The target is a MoaD/ThiS family protein from Nitrospirota: MVTVLVLGNTLRDAVGESQIEVDLAAPTTVKKLIEANPDQLGGLLRFIVSREALITVNKKIGTEDSPVKDGDTVKFAHQSRTSYDGTRDIPI

The starting design is an antibody Fv: VH: QVHLVQSGAEVKKPGASVKVSCKASGYTFTRSYIHWVRQAPGQRLEWMGWIMTGSGTTRYSQKFQDRVTITRDTSASTAYMELSSLRSEDTAVYYCALERQRSLILALRIWGQGTMVTVSS VL: DIVMTQSPDSLAVSLGERATINCKSSQNLLYSRYKRNFLAWYQQKPGQPPKLLFYWASTRASGVPDRFSGSGSGTDFTLTISSLQAEDVAVYYCHQSLYNPPTFGGGTKVEIK

Predicted starting complex, target first:
Amino acid sequence: MVTVLVLGNTLRDAVGESQIEVDLAAPTTVKKLIEANPDQLGGLLRFIVSREALITVNKKIGTEDSPVKDGDTVKFAHQSRTSYDGTRDIPI
Amino acid sequence: QVHLVQSGAEVKKPGASVKVSCKASGYTFTRSYIHWVRQAPGQRLEWMGWIMTGSGTTRYSQKFQDRVTITRDTSASTAYMELSSLRSEDTAVYYCALERQRSLILALRIWGQGTMVTVSS
Amino acid sequence: DIVMTQSPDSLAVSLGERATINCKSSQNLLYSRYKRNFLAWYQQKPGQPPKLLFYWASTRASGVPDRFSGSGSGTDFTLTISSLQAEDVAVYYCHQSLYNPPTFGGGTKVEIK
Repeated sequence: MVTVLVLGNTLRDAVGESQIEVDLAAPTTVKKLIEANPDQLGGLLRFIVSREALITVNKKIGTEDSPVKDGDTVKFAHQSRTSYDGTRDIPI
Repeated sequence: QVHLVQSGAEVKKPGASVKVSCKASGYTFTRSYIHWVRQAPGQRLEWMGWIMTGSGTTRYSQKFQDRVTITRDTSASTAYMELSSLRSEDTAVYYCALERQRSLILALRIWGQGTMVTVSS
Repeated sequence: DIVMTQSPDSLAVSLGERATINCKSSQNLLYSRYKRNFLAWYQQKPGQPPKLLFYWASTRASGVPDRFSGSGSGTDFTLTISSLQAEDVAVYYCHQSLYNPPTFGGGTKVEIK
């Protein structure tokens, strides 16, 4: 199981949940995890493409290409493109 | 049976504001993006902005961001677009359009009937 | 902004003949090599709102006649009407909503020759 945490009202609206458990058969990437789980994670795509989602894997800042394995925690936190350089993250 | 029904035509003077409503039915209103798209007579479609109806999060076209406000009322299943400081070039048909969340379609599946806004002195 | 370029601007086709409309995007709309092109087509008849014809470039929306087909990948996309009917007189738009802001093509007006 991979634990996906979704922070911020915008991203939680996009996926409908704040925490999602996803089965993982083999090591993958954040990008491929989303692509393989469109019903649970597909709502994040627009925000990832626009760089409005800060990604961490096991509390370390990552990207779409970051590796993910069974037992990992992947976090998506909403950040506005205009506040991107200001590092403002307001969890809800 | 998904429908978007817009408010009626408006005639406005330059410098005024207009607020167009878009009432949704036949689906879970809070699971959608409502887009606003306008079309001046004989011209192409022009995207103005969208709202995530659950969270109220908005995005605006850079062209309109200083003059447009998009809101919603979840209890009425209605989205609103307000355009201020109207000019004659704002004369257009204004459409609302539905994109369902969580489907990866990213397309405007259902459109309202359009609201003609005429700006003249 | 992603520029969506349609060609031709207008097209006159005899009834029963093939109409071909092209759309080129300034960015690759295939998010994953094996997944989907995030490109939509709309038909707008005079005095009507637009109507969705295709999403994911080639997936037909409900109620769209078989004579319409969508094809292409990446940056180059095509809408084809295999046998033009009188009711197909309209302006056709391509559209992307993957990248912010969503953008439309300039439209292709299809008329009967």

The site is mostly helical. The heavy chain covers target T10, D13, A14 and F47 and pairs with the charges of target R46 and E52, while the light chain lies across target E35, L45 and V49. Numbering is sequential along each chain. Antibody residues are marked heavy or light, and unmarked residues are the target's.

Nothing here is measured; structures and binding effects alike are computational predictions. Each mutant is compared with the parent sequence, the best design up to that point.

## Mutant 1: heavy 103, light 34 and 99

Following heavy S103→T, light Y34→H and light Y99→H, the antibody is predicted to bind more strongly. Heavy T103 grazes P38, G42 and G43, where serine has no lasting contact. Light H99 rests on V49 as the tyrosine does, and light 34 stays unengaged. Elsewhere, heavy W50 gains contact with R46, and light R36 hydrogen-bonds to the E35 backbone. No substitution can be credited alone, and all three carry forward.

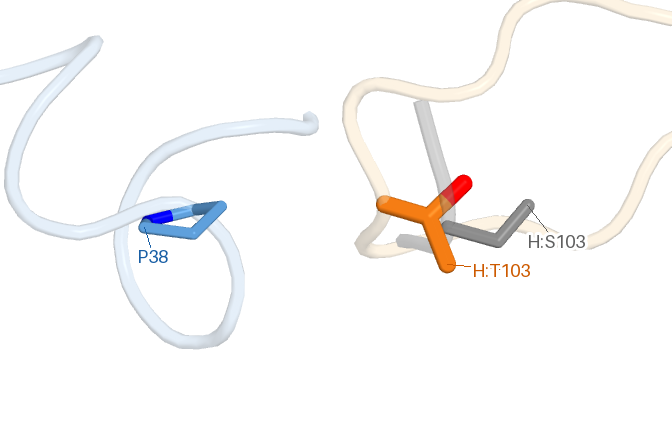
Heavy S103→T beside P38, with the old side chain gray, the new one orange and the target blue. Dashes in these pictures mark polar contacts in a single prediction; only those that persist from model to model count as bonds in the text.

## Mutant 2: heavy 55

Against the parent sequence, heavy S55→K is predicted to make a poorer binder. Lysine keeps the backbone hydrogen bond to D13 but loses the one from serine's hydroxyl. Heavy T57 also switches its hydrogen bonding from T10 to D13. A small donor appears to suit this aspartate better than a long, positive side chain.

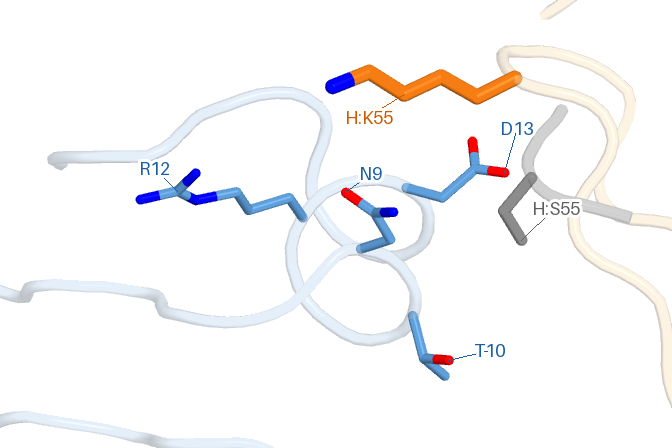
Heavy S55→K near N9, T10, R12 and D13.

## Mutant 3: heavy 59, light 98

For heavy R59→H with light L98→I, the computed binding outlook is negative. The shorter, mostly neutral histidine hardly reaches E52, so arginine's salt bridge disappears, and heavy W50 comes off R46 and F47. Light I98 still meets L45 and V49. The missing bridge is a plausible cause, though it is not isolated.

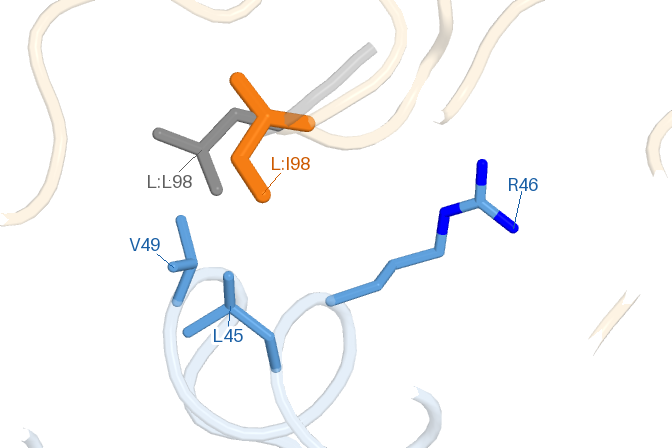
Light L98→I near L45, R46 and V49.

## Mutant 4: light 31

Light Y31→R, within CDR-L1, is predicted to strongly disfavor binding. Tyrosine lies against K31, E35, L45 and V49 and hydrogen-bonds to E64. Arginine instead forms salt bridges with E35 and E64, and the antibody shifts on the target. Charge pairing apparently cannot replace a ring covering this partly hydrophobic surface.

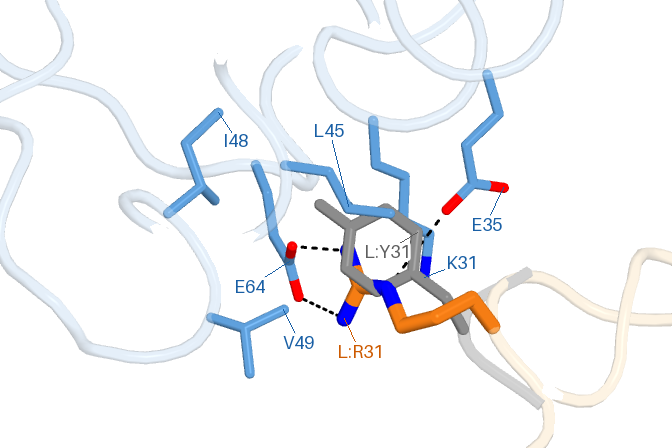
Light Y31→R among K31, E35, L45, V49 and E64.

## Mutant 5: heavy 57, light 100

Next come heavy T57→F and light N100→D, and the prediction is enhanced binding. Phenylalanine gives up threonine's hydrogen bond to T10 but spans both T10 and H78. Light D100 forms a salt bridge with R81, where asparagine has no stable partner. Either the broader packing or the charge pair could be responsible, and both substitutions join the parent sequence.

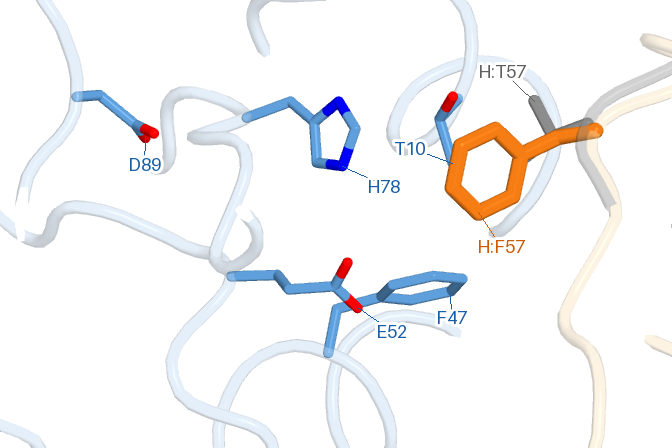
Heavy T57→F near T10, F47, E52 and H78.

## Mutant 6: heavy 102

In the heavy R102→I mutant, modelled recognition is far poorer than in the parent sequence. Arginine hydrogen-bonds to the D13 backbone and leans on V15. Isoleucine cannot make that bond and settles by E35, P38, G42 and L45 in a displaced complex. Heavy Y33 also loses its hydrogen bond to R46.

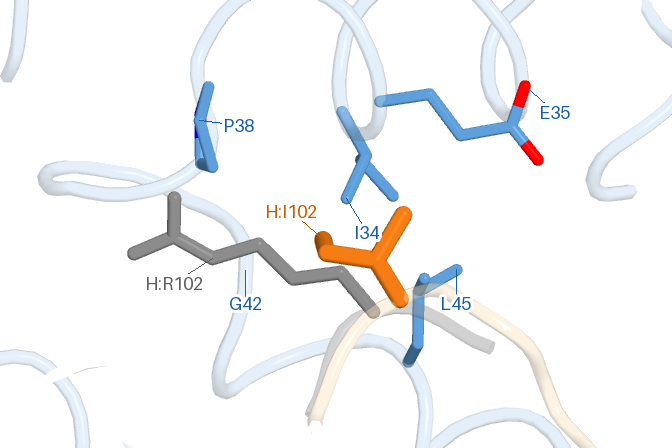
Heavy R102→I near E35, P38, G42 and L45, with the parent overlaid on the mutant's pose.

## Mutant 7: heavy 30 and 103, light 98

Following heavy T30→M, heavy T103→D and light L98→F, the antibody is expected to bind more weakly. Heavy 30 loses a glancing contact with D13, and heavy 103 leaves P38, G42 and G43. Light F98 retains L45 and V49. The hydrogen bond from heavy Y33 to R46 also goes, but the substitutions' effects cannot be separated.

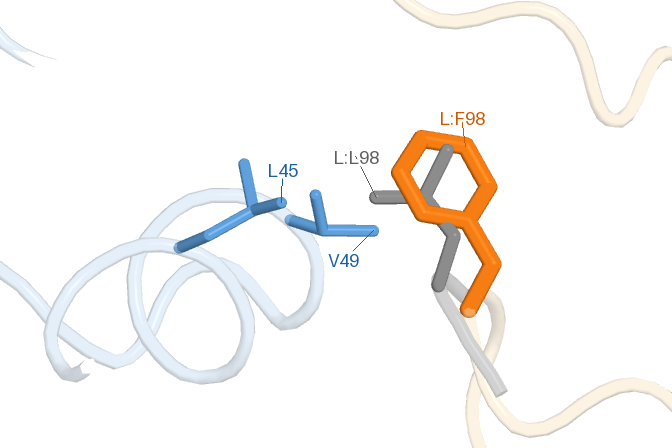
Light L98→F beside L45 and V49.

## Mutant 8: heavy 102

Against the parent sequence, heavy R102→N is predicted to make a better binder. In place of arginine's bond to the D13 backbone, asparagine hydrogen-bonds to the backbones of V15, D39, G42 and G43. Its short amide can both donate and accept, which probably suits the accessible backbone around these glycines. Heavy R31 takes over at D13 and adds a salt bridge, and heavy Q101 also meets that aspartate. The substitution carries forward.

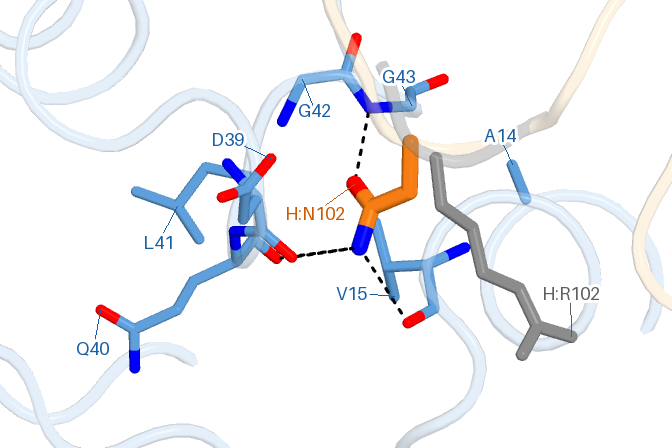
Heavy R102→N among V15, D39, G42 and G43.

## Mutant 9: heavy 102

For heavy N102→L, the computed binding outlook is strongly negative. No reliable bound arrangement emerges, so the new contacts are unknown. Leucine resembles asparagine in size but lacks its polar groups, suggesting that this position depends on hydrogen bonds to the target backbone.

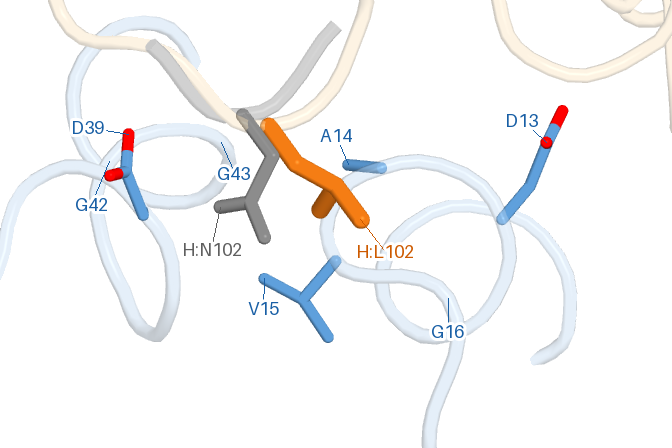
Heavy N102→L overlaid on the parent's pose near V15, D39, G42 and G43.

## Mutant 10: heavy 101 and 102, light 100

Within the CDR3 loops, heavy Q101→L, heavy N102→K and light D100→N together are predicted to strongly disfavor binding. Heavy L101 only skims A14 and D13, the residue glutamine rests against. Heavy K102 keeps V15 but none of asparagine's bonds to the backbone, and light N100 drops the R81 salt bridge. These losses may all contribute.

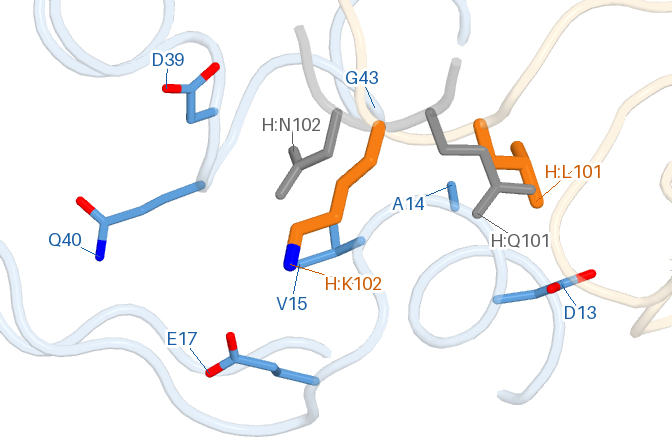
Heavy N102→K and heavy Q101→L near D13, A14, V15, D39 and G43.

## Mutant 11: heavy 99, light 35

With heavy E99→G and light K35→R, the prediction is greatly reduced binding. In the parent sequence, heavy E99 pairs with R46 and light K35 touches E35. The mutant cannot be placed with confidence. Removing the carboxylate seems a likelier cause than exchanging basic residues, though neither change is tested alone.

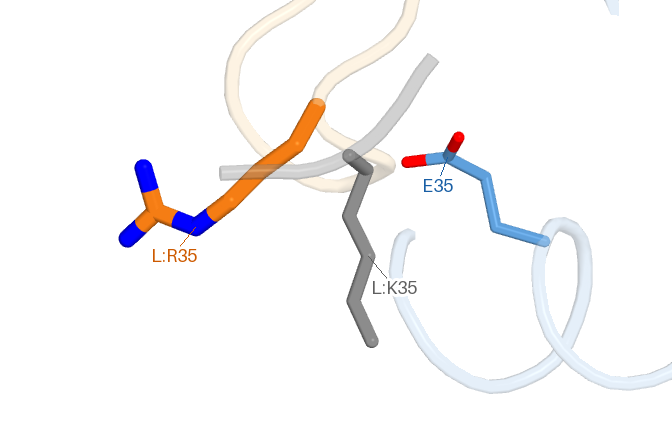
Light K35→R overlaid on the parent's pose beside E35.

## Mutant 12: heavy 33, 57 and 106

In the mutant carrying heavy Y33→L, heavy F57→V and heavy L106→V, modelled recognition is much poorer. The changes remove the hydroxyl that bonds to R46 and the ring over T10 and H78, and shorten a side chain on the fringe of L45 and R46. Without a dependable model of the complex, their shares remain unclear.

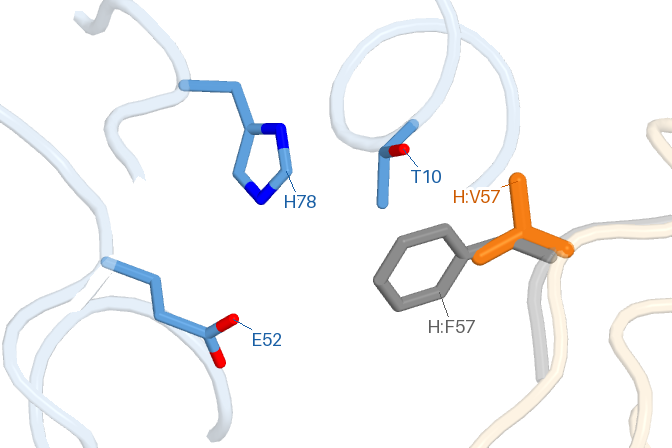
Heavy F57→V overlaid on the parent's pose near T10, E52 and H78.

## Mutant 13: heavy 33 and 35, light 98

Following heavy Y33→W, heavy H35→F and light L98→T, the antibody is predicted to bind far more weakly. In the parent sequence, heavy Y33 bonds to R46 and heavy H35 just reaches it, so larger rings may crowd that arginine. Light T98 also offers less hydrophobic surface for L45 and V49. Both readings are tentative because the mutant's placement is uncertain.

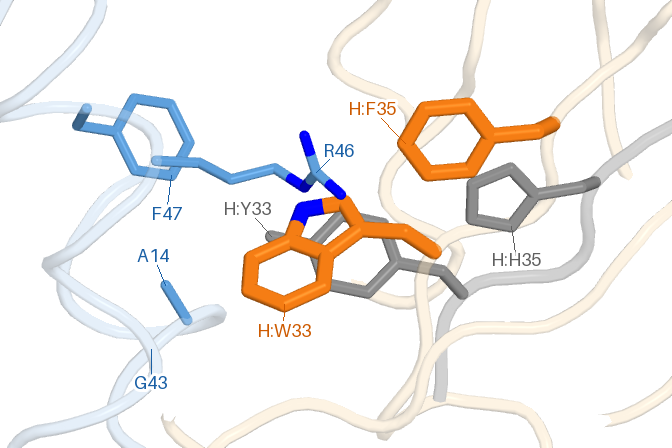
Heavy Y33→W and heavy H35→F near A14, G43, R46 and F47.

## Mutant 14: heavy 50

Heavy W50→D, within CDR-H2, is expected to strongly disfavor binding. Tryptophan presents a broad face to R46 and F47, and no convincing complex is found without it. Aspartate could in principle pair with R46, but the position seems to need the ring's bulk more than a charge.

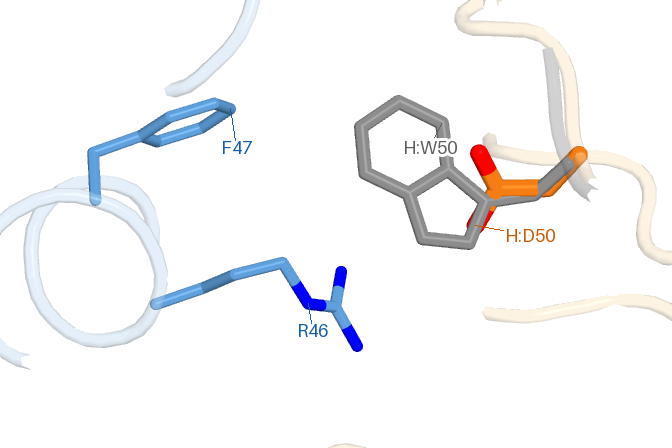
Heavy W50→D overlaid on the parent's pose beside R46 and F47.

## Mutant 15: heavy 55, 99 and 103

For heavy S55→D, heavy E99→T and heavy T103→V, the computed binding outlook is sharply negative. The mutant has no well-defined position on the target. In the parent's geometry, these changes would set an acid against D13, remove the salt bridge to R46 and take away a hydroxyl near P38 and G42. The charge changes are the likelier causes.

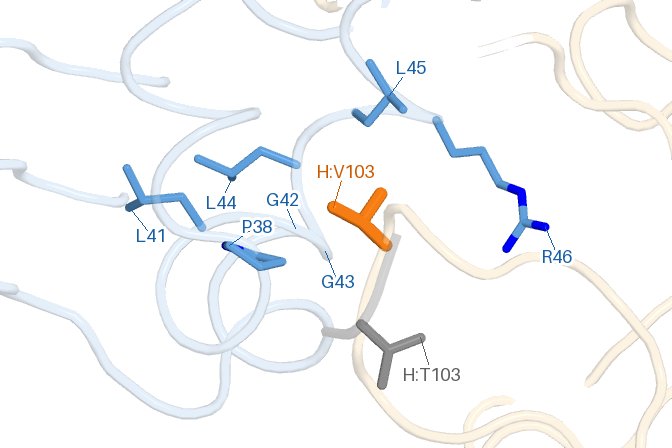
Heavy T103→V overlaid on the parent's pose near P38, G42, G43 and L45.

## Mutant 16: heavy 104

Heavy L104→I, within CDR-H3, is predicted to disfavor binding. Isoleucine keeps P38 and L45 but loses leucine's contact with E35 and G42. Light S32 loses its backbone hydrogen bond to E35, and light R36 its salt bridge there. Branching nearer the backbone probably fits this surface less well.

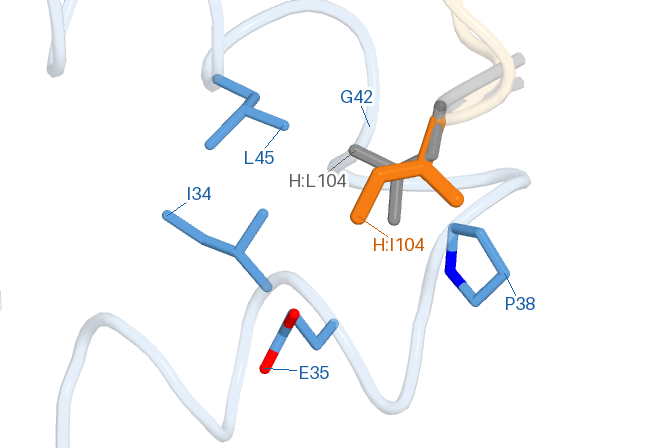
Heavy L104→I near I34, E35, P38, G42 and L45.

## The resulting design and the target's preferences

The best design is mutant 8, predicted to bind far better than the start: VH: QVHLVQSGAEVKKPGASVKVSCKASGYTFTRSYIHWVRQAPGQRLEWMGWIMTGSGFTRYSQKFQDRVTITRDTSASTAYMELSSLRSEDTAVYYCALERQNTLILALRIWGQGTMVTVSS VL: DIVMTQSPDSLAVSLGERATINCKSSQNLLYSRHKRNFLAWYQQKPGQPPKLLFYWASTRASGVPDRFSGSGSGTDFTLTISSLQAEDVAVYYCHQSLHDPPTFGGGTKVEIK

It carries heavy T57→F, heavy R102→N, heavy S103→T, light Y34→H, light Y99→H and light N100→D, and its interface is modelled with confidence.

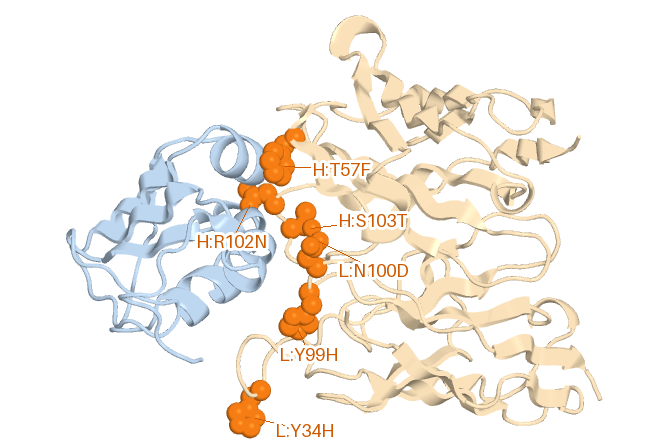
The whole final complex, with the target pale blue, the antibody pale orange and the substituted side chains as orange spheres.

The predictions favor a short polar amide at heavy 102, bonding to the target backbone at V15, D39, G42 and G43. This is the only gain traced to a single substitution. They also favor aromatic cover from heavy W50 over R46 and F47 and from light Y31 over L45 and V49, along with leucine at heavy 104 and a small hydroxyl at heavy 55 beside D13.

Combined mutants give less direct support for keeping heavy E99 and heavy Y33 on R46, heavy R59 opposite E52, heavy F57 over T10 and H78, and light D100 opposite R81.

The predictions disfavor aliphatic residues at heavy 102, disturbing the side chains around R46, and trading a well-seated ring for a charge, even when an opposite charge lies nearby on the target.